Designing a minibinder against a YdhG-like domain

A tyrosine projects from a helix of the target, a YdhG-like domain-containing protein, with aliphatic side chains beside it and acidic residues on either flank. The binder is an 85-residue minibinder. Nothing here is measured in a lab: every structure and outcome is a computed prediction.

Target sequence: MTPPSQLDQFLASYDEQIIYNALVLRELVISTLPDITEQIDVSAKMIAYCYGNKYAELICVIIPSKKGLKLGFNRGTSLPDPNGLLKGTGKISRYVEIKKTEDIQDPAVKVLIEEGLKLYREQITK

Starting binder: MEELLREARRSPEYVEEVFRFVEAAKRGAPFDPSSLSPEARKILRRIKRFLFRRVGVKKPPPLSDENYISFLYIFLKRLRRRIRQ

Structure prediction before any mutation:
């Protein structure tokens, strides 16, 4: 008996380029955020990353679509973005567009994830 | 994809062998392609070549074993389904 993993099922409807890039981005997120909790939200069509039992505050989310992939930050307006990677028109949320694998390799992407963790840590110590 | 499907339909037993190999790896078995029959190993190489072309990188960055196995597994499930159509 081979129950499908929730991750495999979630990604199965996307094009192979999107699947591959989502997995590369996933490795970056998990390797950057120690002991992060990964939650697959099928109805919201995203992979959410938060810590422990305090999941009301997301660090970041991976959002695949038919045309591409986004790395979302729910308080993206509060993150330093000197290289101008953050896009979006939400009140506080922003995202990085991932069009190709090389976009994930930009060191500024890892820095944004690290800044998301820093912002979270500042919040829980107050 | 049509050429890969045509070849896969000529050798469904070897596609199944590759799928079972990858499925076992998802459960923690070693990912060692030398354990495959030569025909199944050839099909695995063809699948890998197709996927490298599809993702558009000259040499994709190494994924962890877990993520690489998931990538192959997802594709093999699709391929198995399409062989039957």

In the starting model, binder Val55, Pro60, Pro61, Leu63 and Phe71 surround that tyrosine, target Tyr20. Binder Ile74 lies against target Asp8, Ala12 and Ile19. Salt bridges join binder Lys26 to target Asp8, and binder Arg54 and Arg78 to target Glu16. All substitutions are in the binder, and each trial is compared with the working design, the best so far.

Incorporating Val55Ala, Leu63Asn and Ser64Asn in trial 1 is predicted to leave affinity about the same. The new asparagines give up the loop's contacts with target Tyr20, Leu23, Val24 and Glu27, and Ala55 only grazes the surface. Binder Phe52 and Ser70 pick up target Tyr20 and Leu23, respectively, which may compensate. The starting binder remains the working design.

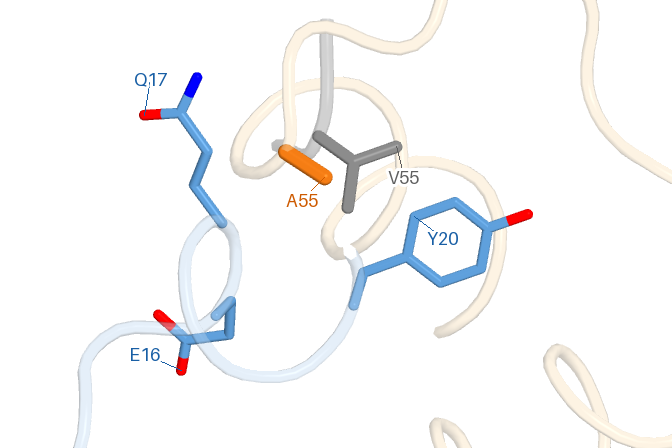
Val55Ala near target Glu16, Gln17 and Tyr20, with the old side chain gray, the new one orange and target residues blue. Throughout, dashed lines are the polar contacts of just the one model drawn; the text follows the consensus of the predictions, so the two can differ.

Trial 2 is Asn67Val, and the computed verdict is neutral, so it is not kept. Asparagine hydrogen bonds to target Arg26 and Glu27, whereas valine simply rests against target Leu23 and Glu27. Nonpolar contact seems a fair exchange for those bonds.

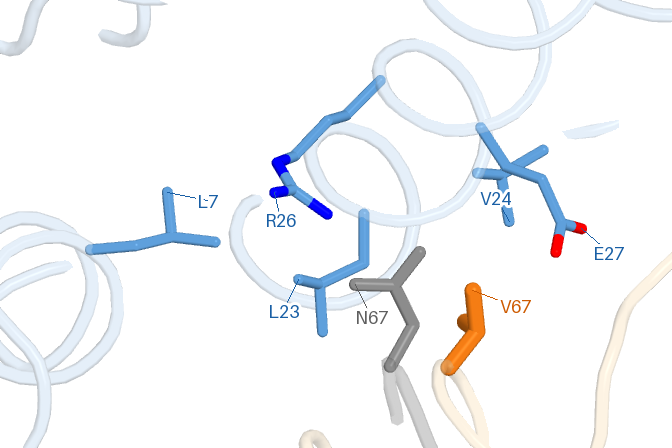
Asn67Val beside target Leu23, Arg26 and Glu27.

For trial 3, Glu23Gln, Arg27His, Pro60Val and Phe71Ile, the direction of predicted binding is downward. Binder Gln23 gains a hydrogen bond to the backbone of target Thr2, but position 60 leaves target Tyr20, and position 71 no longer reaches target Leu23. The lost packing may outweigh the new bond.

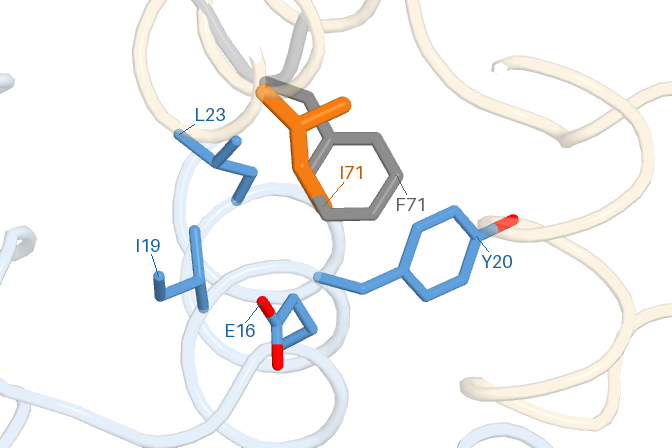
Phe71Ile among target Ile19, Tyr20 and Leu23.

The trial 4 variant, Glu23Leu, Arg54Tyr, Glu66Trp and Ile74Ser, is expected to bind far more weakly than the working design. It cannot be placed reliably on the target. Binder positions 23 and 66 had no lasting contacts, so suspicion falls on removing the charge of Arg54 and the hydrophobic bulk of Ile74.

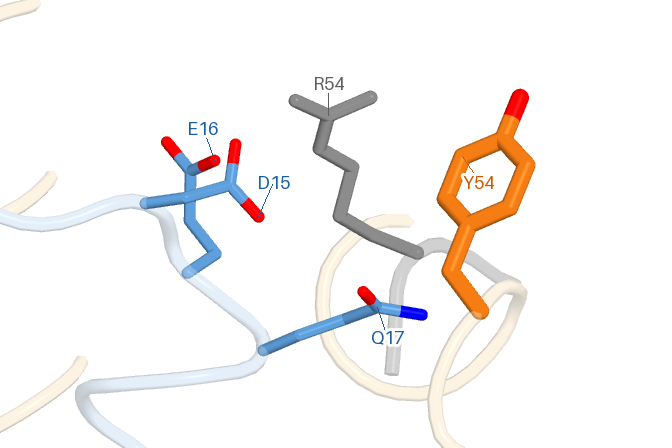
Arg54Tyr, overlaid on the working design's pose, near target Asp15, Glu16 and Gln17.

With Val55Ala, Ser64Asp and Asn67Pro in trial 5, modelled binding comes out weaker. Binder Pro67 touches target Leu23, Val24 and Glu27, but the hydrogen bonds from positions 64 and 67 disappear, as does the bridge from binder Arg54 to target Asp15. Aspartate may be repelled by target Glu27, and proline may disturb the binder's fourth helix.

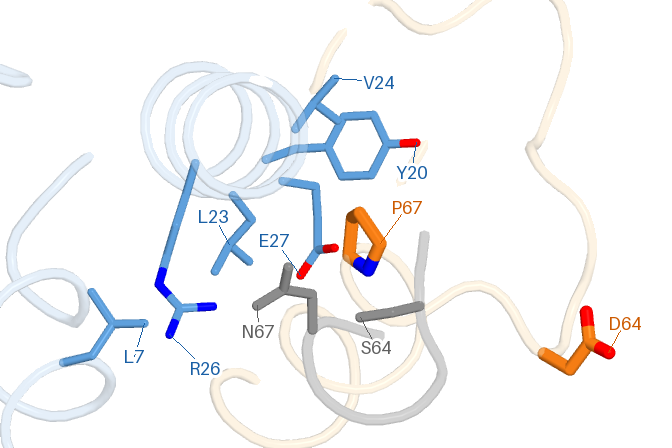
Asn67Pro and Ser64Asp near target Leu23, Val24, Arg26 and Glu27.

Incorporating Arg78Lys in trial 6 is predicted to boost affinity, and this becomes the working design. From the fourth helix, lysine keeps the salt bridge to target Glu16 and the hydrogen bonds to the backbone of target Ala12 and Tyr14, while adding packing against that alanine. Its smaller charged group may fit this niche better, although binder Asn67 and Ser70 lose some contacts.

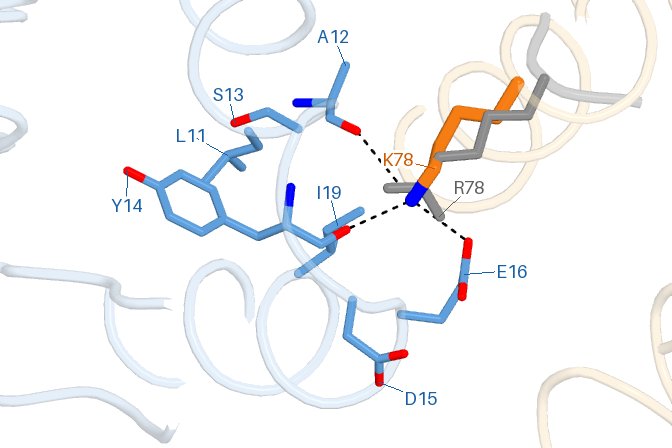
Arg78Lys beside target Ala12, Tyr14 and Glu16.

Trial 7 combines Arg54Lys, Val55Ala and Asn67Gln, and the computed verdict is destabilizing for binding. Binder Gln67 adds hydrogen bonds, but Lys54 merely touches target Glu16, where arginine bridged target Asp15 and Glu16. Arginine's reach and broad charged group may matter at this position.

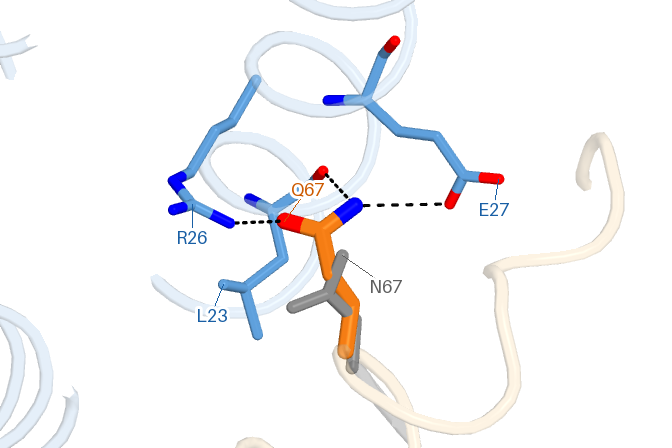
Asn67Gln beside target Leu23, Arg26 and Glu27.

For trial 8, Arg54Ala, Phe71Met and Ile74His, predicted binding moves sharply downward. No dependable complex emerges. The variant removes the charge facing target Asp15 and Glu16 and alters the side chains covering target Ile19, so the damage cannot be assigned to one substitution.

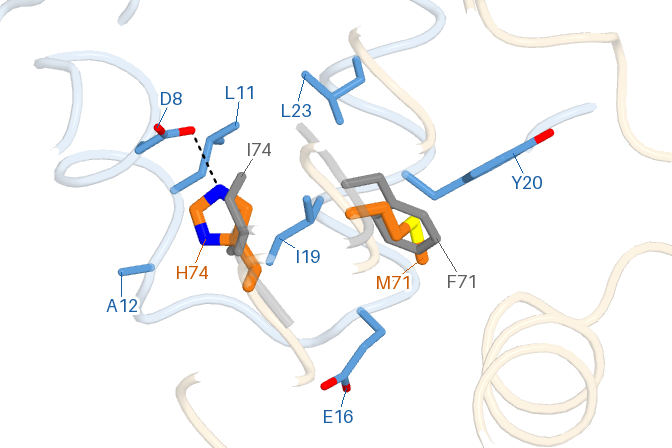
Ile74His and Phe71Met with target Asp8, Ala12, Ile19 and Tyr20.

The Tyr73Phe variant of trial 9 is expected to bind on par with the working design, which stays as it is. Either ring only brushes target Asp8, so the hydroxyl appears to contribute little in this setting.

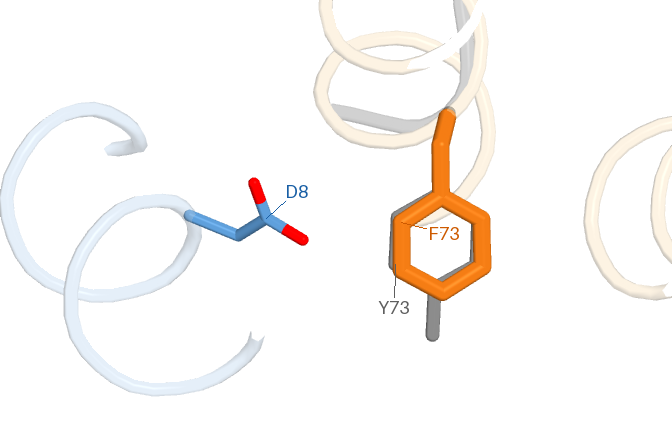
Tyr73Phe near target Asp8.

With Arg54Met in trial 10, modelled binding comes out weaker. Methionine still reaches from the third helix to target Glu16, but cannot form arginine's salt bridges with that residue and target Asp15. This lone substitution suggests that a long side chain is not enough without the charge pairing.

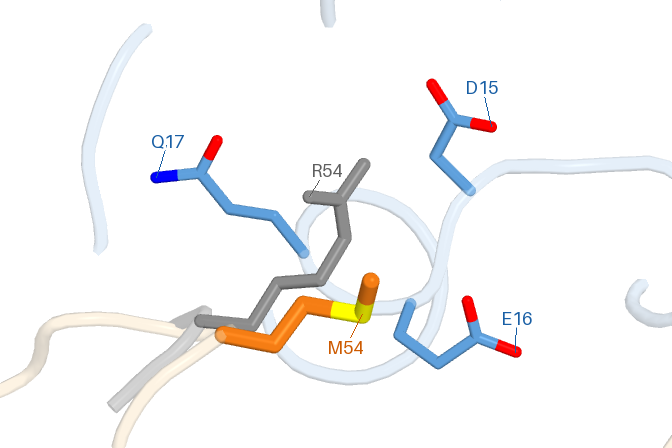
Arg54Met beside target Asp15, Glu16 and Gln17.

Incorporating Val57Ala, Leu63Phe and Lys78Leu in trial 11 is predicted to reduce affinity greatly. The binder's placement becomes uncertain. Leucine cannot reproduce the salt bridge or hydrogen bonds of binder Lys78, a plausible cause, though both loop substitutions also alter residues that lay against target Tyr20.

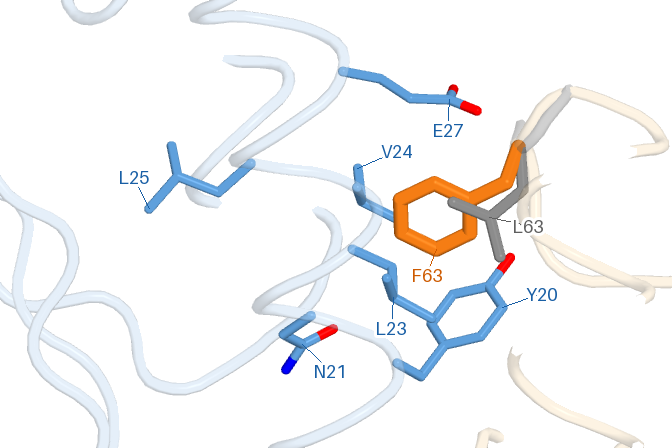
Leu63Phe, overlaid on the working design's pose, near target Tyr20, Leu23, Val24 and Glu27.

Trial 12 brings Arg27Gly, Asn67Val and Lys77Met, and the computed verdict is stabilizing for binding. All are carried forward. Binder Met77 settles against target Pro4 and Asp8, where lysine had no lasting contact. Binder Val67 trades a hydrogen bond for packing with target Leu23, and position 27 has no steady partner before or after. Since Asn67Val was neutral earlier, methionine is an appealing explanation, but its effect is not isolated.

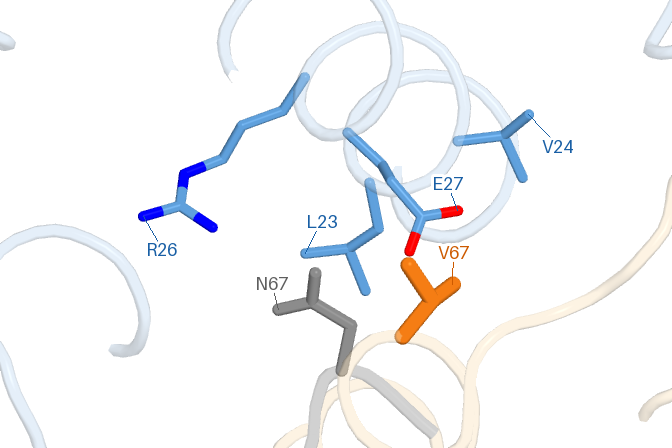
Asn67Val with target Leu23, Val24, Arg26 and Glu27.

For trial 13, Lys26Leu, Pro61Leu and Phe71Val, the predicted direction is steeply downward. The salt bridge to target Asp8 vanishes, and binder position 61 loses target Val24 and Gln105. Binder Val71 keeps target Tyr20 but falls short of target Glu16 and Ile19. Lost charge pairing and thinner packing may both contribute.

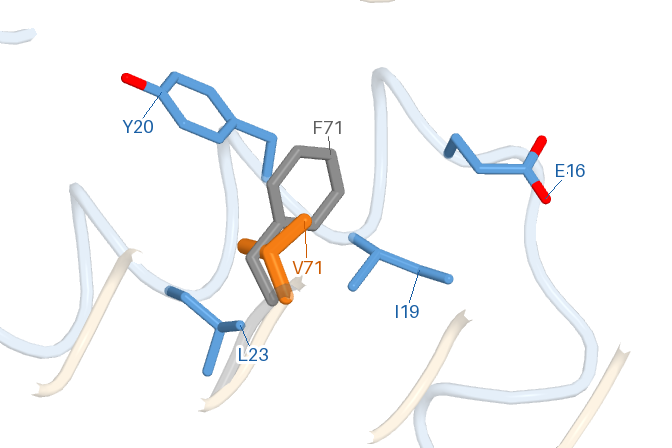
Phe71Val among target Glu16, Ile19, Tyr20 and Leu23.

The Val55Leu variant of trial 14 is expected to bind about as well as the working design and is not kept. Leucine retains target Tyr20 and also reaches target Gln17. There seems to be room for a larger side chain, with little reward for filling it.

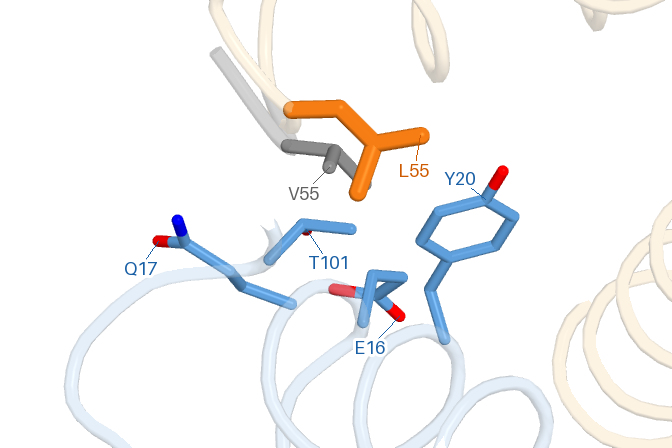
Val55Leu beside target Gln17 and Tyr20.

With Glu23Gln, Pro60Gln and Met77Tyr in trial 15, modelled binding comes out about equal, leaving the working design unchanged. Binder Tyr77 keeps target Pro4 and exchanges target Asp8 for Gln9 and Ala12. Binder Gln23 bonds to the backbone of target Thr2, while position 60 loses only a glancing contact. Position 77 appears to accept more than one bulky side chain.

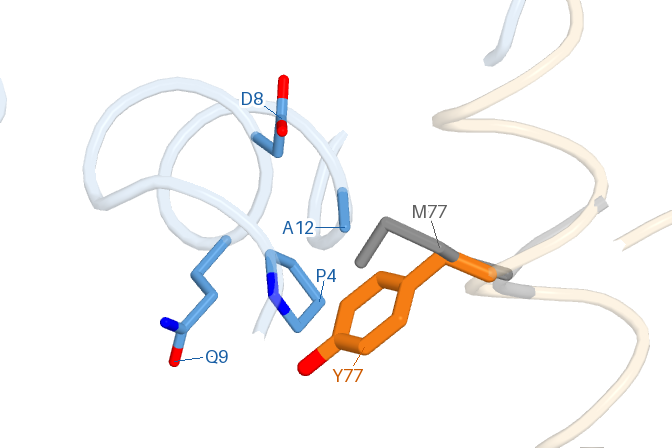
Met77Tyr near target Pro4, Asp8, Gln9 and Ala12.

Incorporating Glu23Gln, Ser64Tyr, Val67Phe and Tyr73Ile in trial 16 is predicted to reduce affinity. Binder Gln23 again bonds to target Thr2, and binder Phe67 spreads over target Tyr20, Leu23 and Val24. However, positions 64 and 67 both let go of target Glu27, and binder Ile73 loses most of the ring's contact with target Pro4 and Asp8. Those losses may explain the decline.

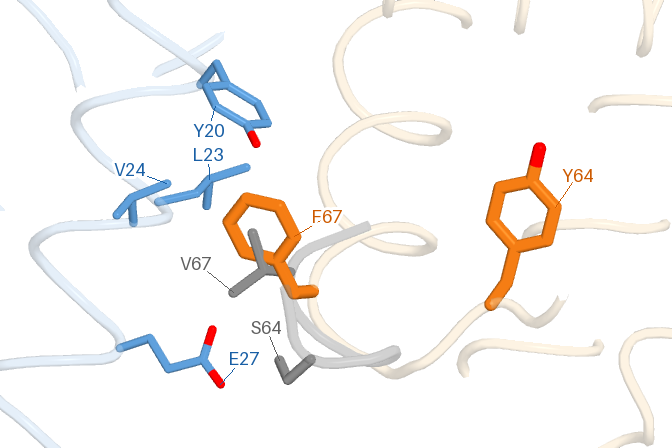
Val67Phe and Ser64Tyr near target Tyr20, Leu23, Val24 and Glu27.

Trial 17 combines Glu23Ser, Pro62Ser, Leu63Tyr and Arg81Phe, and the computed verdict is stabilizing, making this the working design. Binder Ser23 forms a backbone hydrogen bond with target Thr2, while binder Arg20 and Lys26 gain contact with target Met1 and Thr2, respectively. Binder position 63 moves from target Tyr20 to Val24, and positions 62 and 81 make no persistent contact. A closer fit to the target's N-terminus may be responsible, but no single substitution can be credited.

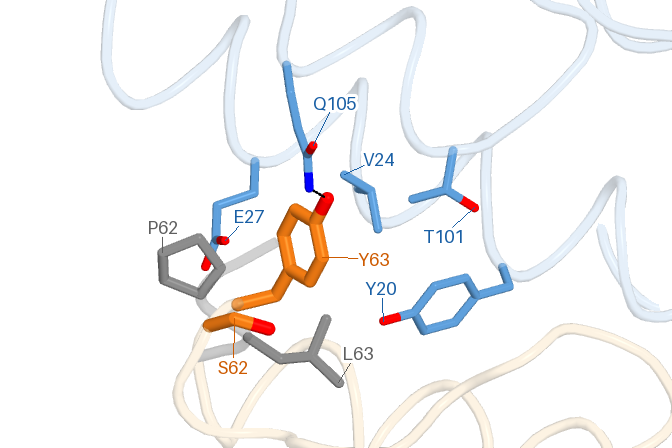
Leu63Tyr and Pro62Ser near target Tyr20, Val24 and Glu27.

For trial 18, Phe75Lys, predicted binding falls steeply. Lysine forms a salt bridge with target Glu16, against which the ring used to lie, so the contacts alone do not explain the drop. The ring may support the binder's own packing, or a partly buried charge may cost more than the bridge returns.

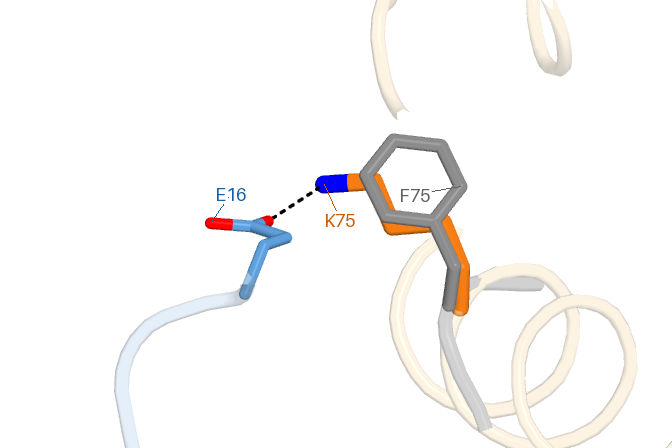
Phe75Lys beside target Glu16.

The trial 19 variant, Arg54Pro, Val67Ala and Lys78Ile, is expected to bind far more weakly than the working design. The model finds no trustworthy arrangement for it. The basic partners of target Glu16 are gone, alanine offers less surface to target Leu23, and proline probably distorts the binder's third helix.

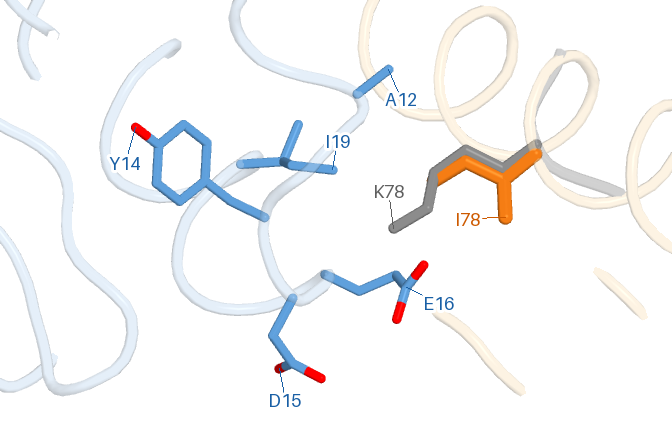
Lys78Ile, overlaid on the working design's pose, near target Ala12, Tyr14 and Glu16.

The best design overall comes from trial 17 and carries Glu23Ser, Arg27Gly, Pro62Ser, Leu63Tyr, Asn67Val, Lys77Met, Arg78Lys and Arg81Phe. Its interface is modelled with confidence, and it is predicted to bind far better than the start.

Final binder: MEELLREARRSPEYVEEVFRFVSAAKGGAPFDPSSLSPEARKILRRIKRFLFRRVGVKKPPSYSDEVYISFLYIFLMKLRFRIRQ

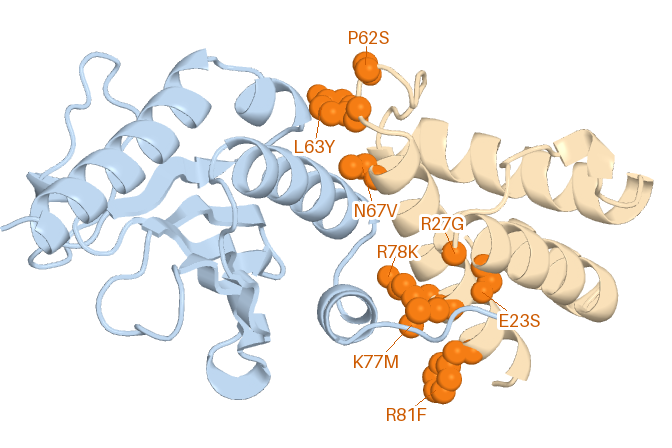
The final complex, with the target pale blue, the binder pale orange and side chains that differ from the start as orange spheres.

Against this target, the predictions favor a hydrophobic center bordered by well-placed positive charges. The charges are binder Arg54 facing target Asp15 and Glu16, binder Lys78 meeting target Glu16 and the nearby backbone, and probably binder Lys26 facing target Asp8. The center calls for phenylalanine at binder position 75 and, on the evidence of combined substitutions, Phe71 and Ile74 over target Ile19 and its neighbors.

At the edges, the favored design has serine at position 64 bonding to target Glu27, valine at 67, a bulky uncharged residue at 77 over target Pro4, and a second helix close to the target's N-terminus. Binder positions 55 and 73 tolerate conservative changes. The predictions argue against removing the charge at 54 or 78, shrinking the central hydrophobic side chains, or putting lysine at 75, even when it adds a salt bridge.